Side-chain swaps in a minibinder against a rosid R3H domain-containing protein

The site on this rosid R3H domain-containing protein poses a problem of mixed chemistry. Its helices present hydrophobic side chains beside charged ones, so a binder must cover the former without burying the latter unpaired. All structures and binding outcomes described here were computed, not measured.

Target sequence: MSTTQFAMVEELAFLVKDNLPSKHLVLSMEEALVNFLQDDNSADGVLELEPMDSYNRLLLHRLADIFGFAHESVGEGVDRHLILERCSETSMYANTDESLN

Starting binder, 87 residues: MSIEEIRELIRKLLEAYRKLRSGDYEAFKRASRNERRIFRELANTPEFHEFMKSFSPSVRGSILLEFLIRVDFLEERARRRRRRRRR

Each mutant was made from the incumbent, the best binder so far, and compared with it.

At first pass, R40L+S62G+R77H seemed to hurt predicted binding badly. The mutant could not be placed reliably on the target. Binder Ser62 had hydrogen-bonded to target Glu30, which a glycine side chain cannot do, whereas Arg40 and Arg77 had made little or no contact. The lost bond was a plausible cause, though glycine can also loosen a helix.

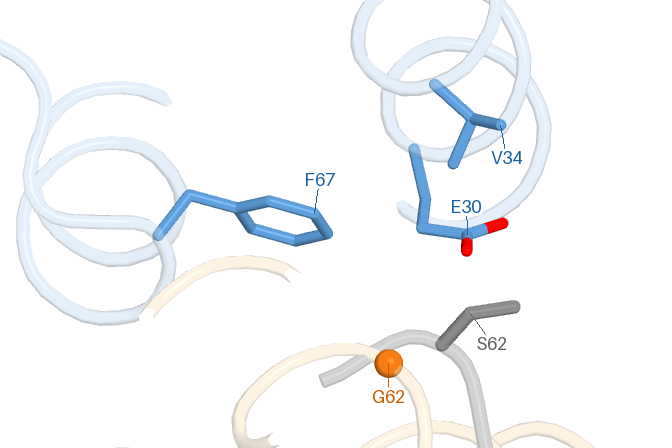
S62G beside target Glu30, Val34 and Phe67, with the old side chain gray, the new one orange and target residues blue. The close-ups each come from a single predicted structure, whose polar contacts are dashed; the discussion ignores those that don't recur across predictions.

Edited by R70L+F73L+R80H, the binder was predicted to bind much less strongly. Its position became uncertain. All three original residues belonged to binder helix 5: Arg70 had rested on target Leu27, Arg80 on Leu20, and Phe73 across Leu20, Lys23, His24 and Leu27. The shorter replacements probably covered this patch poorly.

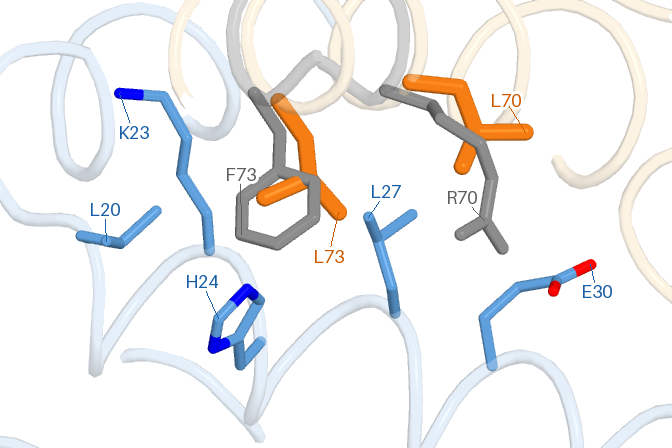
F73L and R70L with target Leu20, Lys23, His24, Leu27 and Glu30.

In the modelled complex, L64I+D72W was a strongly affinity-reducing change. No dependable arrangement emerged. Binder Leu64 had lain against target Gln5, Phe6 and Val9, while Asp72 had grazed target Lys23. Either isoleucine's branching near the backbone or the bulk of tryptophan could have spoiled the fit.

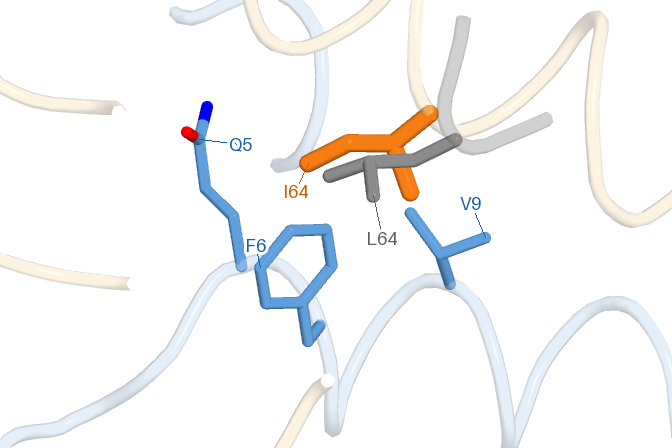
L64I with target Gln5, Phe6 and Val9.

Predicted binding strength for R21N+R70S was far lower than for the incumbent. The binder again lacked a well-defined position. Its Arg21, in helix 1, had formed a salt bridge with target Glu30, and its Arg70 had covered target Leu27. Short, neutral replacements offered neither the charge nor the reach.

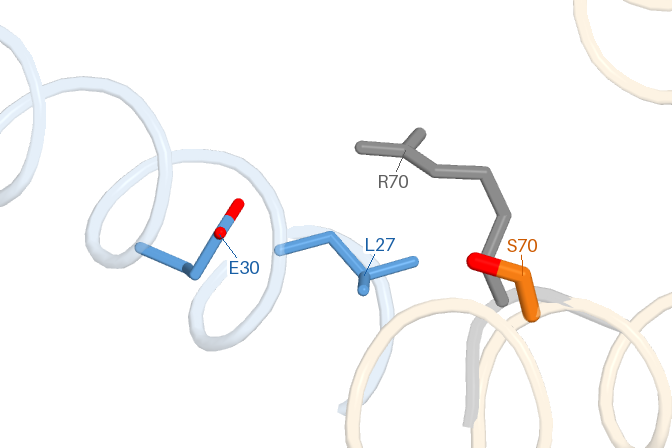
R70S with target Leu27 and Glu30.

Against the incumbent, R40L+L65A was predicted to bind far more weakly. No reliable complex was obtained. Binder Leu65 had nestled among target Val9, Glu30, Leu63 and Phe67, and alanine would presumably leave that space unfilled. R40L changed a residue without steady target contact, but its effect was not isolated.

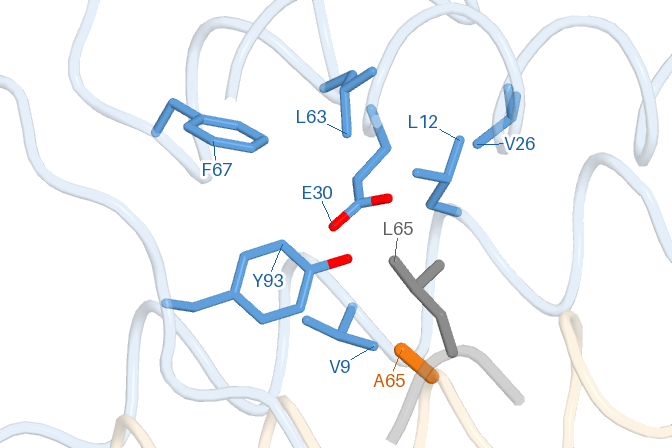
L65A with surrounding target residues, including Val9, Glu30, Leu63 and Phe67.

Given F39N+A43K, predicted binding dropped sharply. Phe39 and Ala43, in binder helix 3, had both contacted target Phe6, and neither polar replacement kept a steady contact. A new salt bridge from binder Asp72 to target Lys23 apparently could not compensate for uncovering the aromatic ring.

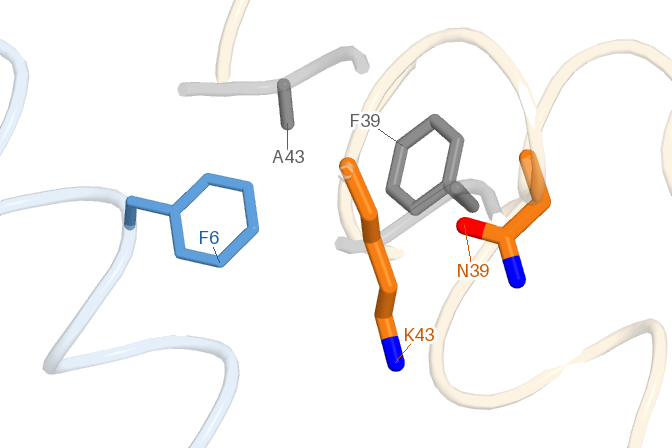
A43K and F39N with target Phe6.

At first pass, R21M+E76I seemed to hurt predicted binding. Binder Ile76 touched target Leu20 just as the glutamate had, but uncharged Met21 lost the salt bridge to target Glu30. That loss was the likelier explanation, and it came despite binder Asp72 again pairing with target Lys23.

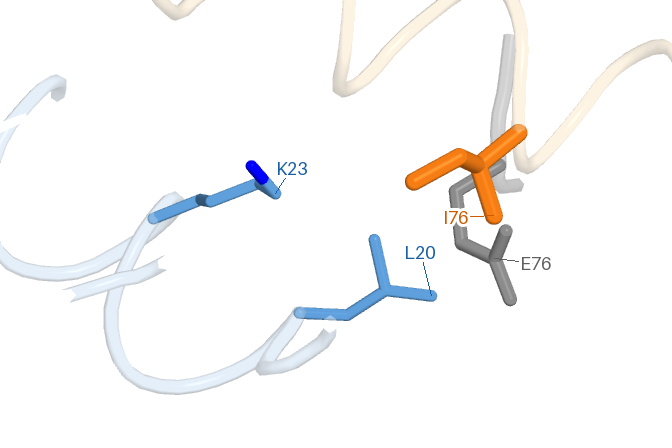
E76I with target Leu20 and Lys23.

Edited by A43I+E66H+F73Y, the binder was expected to bind about as strongly as before. Its Tyr73 retained the phenylalanine's contacts and added a hydrogen bond to target His24. Binder His66 removed a like-charge approach to target Glu30, while Ile43 only brushed target Phe6 and Glu10. Gains and losses may have cancelled, and the starting design remained the incumbent.

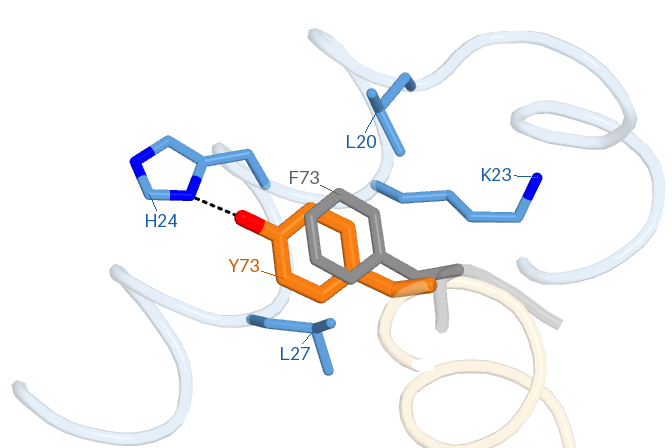
F73Y with target Leu20, Lys23, His24 and Leu27.

In the modelled complex, K53S+L64Y was an affinity-enhancing change. Binder position 53, in helix 4, made no steady target contact before or after. Tyr64 met the same target residues as the leucine: Gln5, Phe6 and Val9. Its broader ring may have covered them better, although the contacts alone did not explain the gain. Both swaps were carried forward.

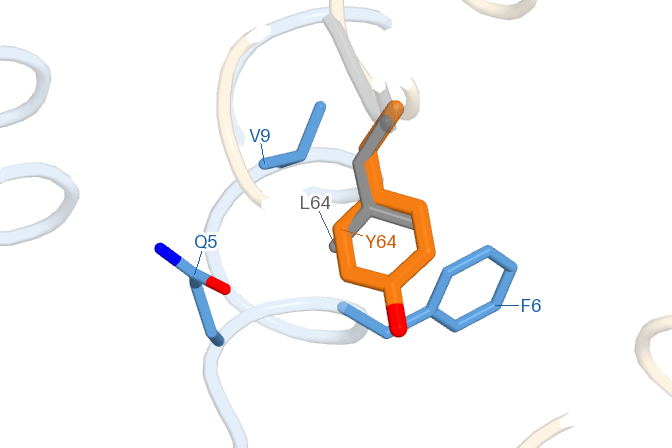
L64Y with target Gln5, Phe6 and Val9.

Predicted binding strength for H49Y+S62T was lower than for the new incumbent. Binder residue 49 shifted from target Phe6 to Ser2 and Thr3. Binder Thr62 lost the serine's hydrogen bond to target Glu30 and merely skimmed Glu30, Val34 and Phe67. A salt bridge between binder Arg70 and target Glu31 also disappeared, so several losses could have contributed.

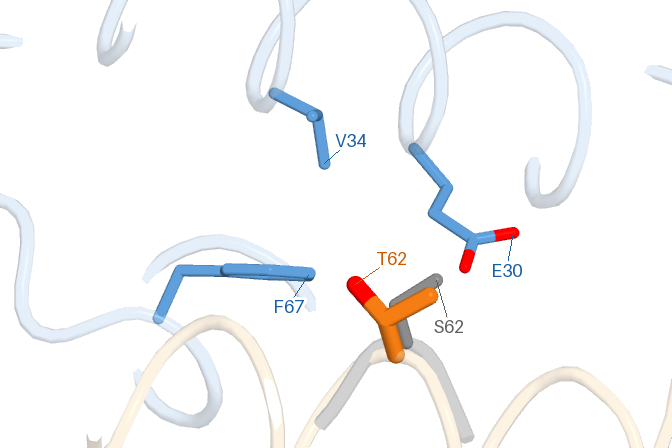
S62T with target Glu30, Val34 and Phe67.

Against the incumbent, A43I+F73S+R80V was predicted to bind far more weakly. Binder Ser73 reached only target Lys23, and Val80 no longer held target Leu20, which suggested that stripping this patch was costly. Binder Ile43 stayed on target Phe6, but Phe39 left it. Binder Glu76 gained a salt bridge to target Lys23, while Arg70 lost its bridge to target Glu31.

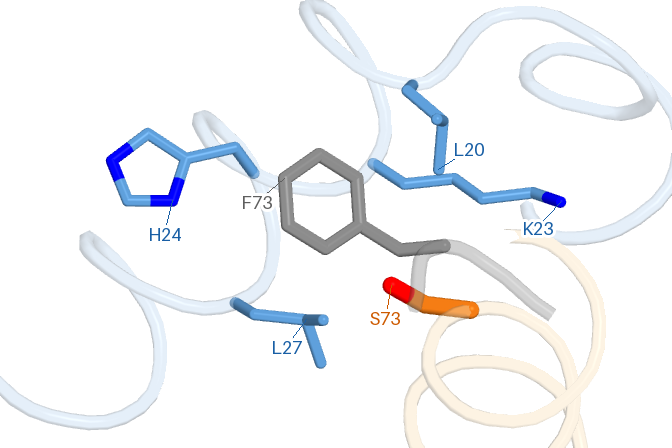
F73S with target Leu20, Lys23, His24 and Leu27.

Given G61H+L68I+F73W, predicted binding fell steeply. The mutant had no trustworthy placement. Binder Gly61 had sat lightly against target Gln5 and Phe67, and Leu68 against target Phe6, Val9 and Glu10. Crowding by histidine, the altered branching at 68 or an oversized ring at 73 could each have been responsible.

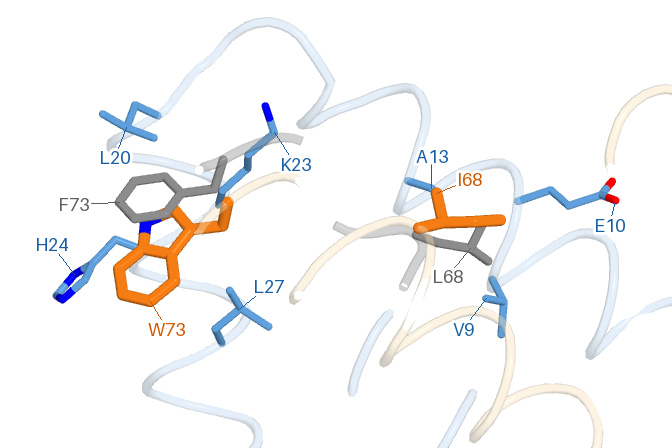
F73W and L68I with target residues including Val9, Glu10, Leu20, Lys23, His24 and Leu27.

At first pass, G61M+L68I seemed to hurt predicted binding severely. Placement was again uncertain, this time with binder Phe73 intact, so the tryptophan was not needed for such a loss. There may have been no room for a large side chain at binder position 61, but both mutants also carried L68I.

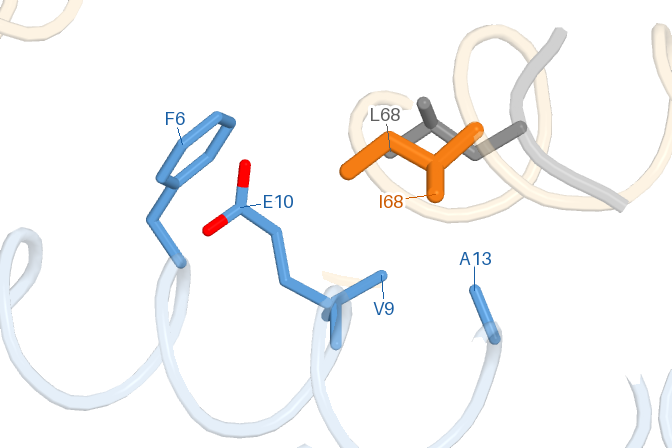
L68I with target Phe6, Val9, Glu10 and Ala13.

Edited by S58A+F73Y+R77L, the binder was predicted to bind more strongly. Its Ala58 kept contact with target Phe67 and added Met92. Its Leu77 settled on target Leu20, which the arginine had scarcely reached, and Tyr73 again hydrogen-bonded to target His24. Since F73Y had earlier appeared in a neutral mutant, the added nonpolar contacts may have mattered, but no swap was isolated. All three joined the incumbent.

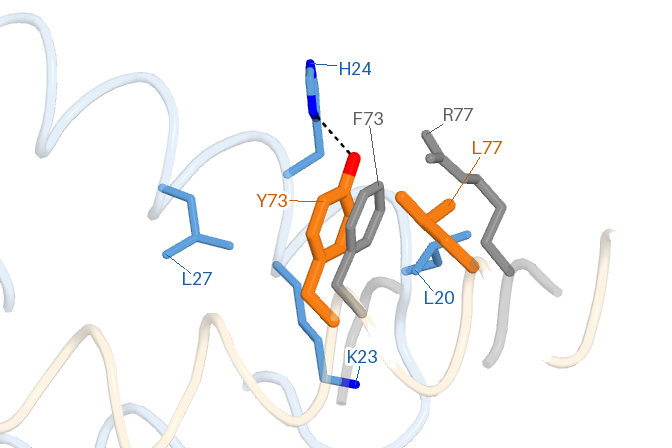
F73Y and R77L with target Leu20, Lys23, His24 and Leu27.

In the modelled complex, R7K+L68I was a strongly affinity-reducing change. Binder residue 7 made no steady target contact in either form, while Ile68 kept target Phe6 and Val9 but lost Glu10. Binder Arg21 lost its salt bridge to target Glu30 and Ile69 left target Val16, although Leu14 gained target Leu100. Every mutant containing L68I had fared much worse, suggesting that leucine's shape mattered here.

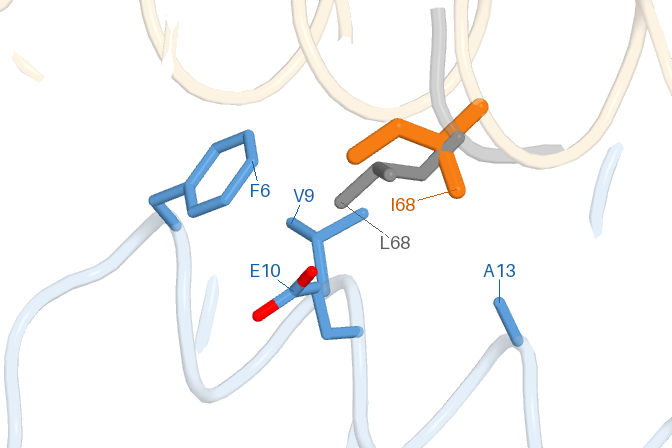
L68I with target Phe6, Val9, Glu10 and Ala13.

Predicted binding strength for R7K+F55L+S62T was lower than for the incumbent. Binder loop residue 55 gave up target Leu100 and only grazed Ser99, while binder Lys7, Ile10 and Arg11 took up contact with Leu100. Lys7 and Arg11 also hydrogen-bonded to the nearby target backbone. Binder Thr62 kept the bond to target Glu30, and Glu66 no longer crowded that charge, but the Arg21 salt bridge was lost, perhaps outweighing these gains.

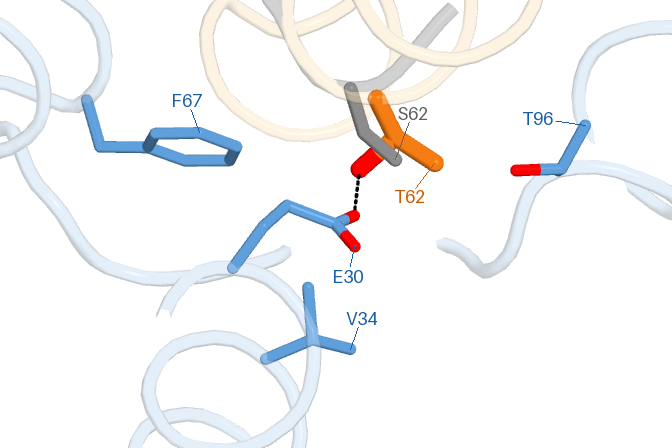
S62T with target Glu30, Val34, Phe67 and Thr96.

Against the incumbent, F28L+H49Y+S62T was predicted to bind more weakly. Binder residue 28, in helix 2, had no steady target contact either way, and Tyr49 stayed on target Phe6. Binder Thr62 lost the hydrogen bond to target Glu30. All mutants with S62T had declined, even when that bond survived, so the extra methyl group may itself have fitted poorly.

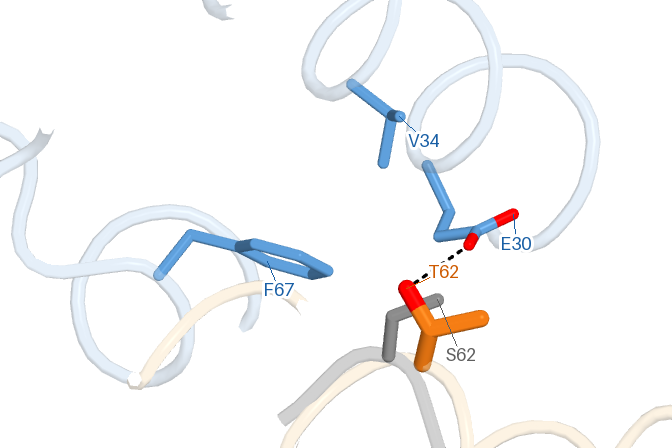
S62T with target Glu30, Val34 and Phe67.

Given L65K+Y73Q+R80K, predicted binding dropped sharply. The complex could not be modelled with confidence. Binder Lys65 put a charge where leucine had met target Val9, Leu63 and Phe67, Gln73 removed the ring spanning target Leu20 to Leu27, and Lys80 shortened a residue that had contacted Leu20. The first two swaps seemed the likelier causes.

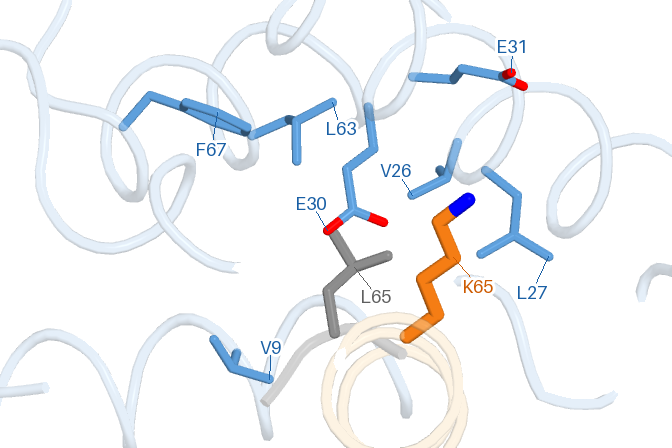
L65K with surrounding target residues, including Val9, Glu30, Leu63 and Phe67.

The best design overall carried K53S+S58A+L64Y+F73Y+R77L. It was predicted to bind far better than the starting binder, through a confidently modelled interface.

Final binder: MSIEEIRELIRKLLEAYRKLRSGDYEAFKRASRNERRIFRELANTPEFHEFMSSFSPAVRGSIYLEFLIRVDYLEELARRRRRRRRR

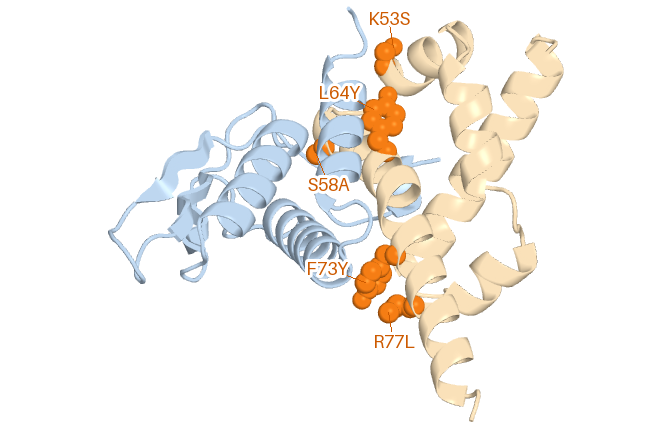
The whole final complex, with the target pale blue, the binder pale orange and side chains differing from the start shown as orange spheres.

Although the swaps were always tested in groups, the predictions favored a largely nonpolar face on binder helix 5. Tyr64 and Leu68, supported by Phe39 and Ala43, covered target Phe6 and its surroundings. Binder Leu65 filled the space by target Val9, Leu63 and Phe67, flanked by the unvaried Ile69, while Ala58 reached target Met92. Target Leu20 and its neighbors were best served by an aromatic ring at binder position 73, with tyrosine adding a hydrogen bond, and by Leu77 and the long Arg80. Around target Glu30, the predictions favored binder Arg21, Arg70 and the small hydroxyl side chain of Ser62.

They disfavored mutants that shrank binder residue 65 or 73, put polar groups at 39, 43 or 65, or removed the charge at 21. Large side chains at 61, isoleucine at 68, and glycine or threonine at 62 likewise appeared only in mutants predicted to bind more weakly.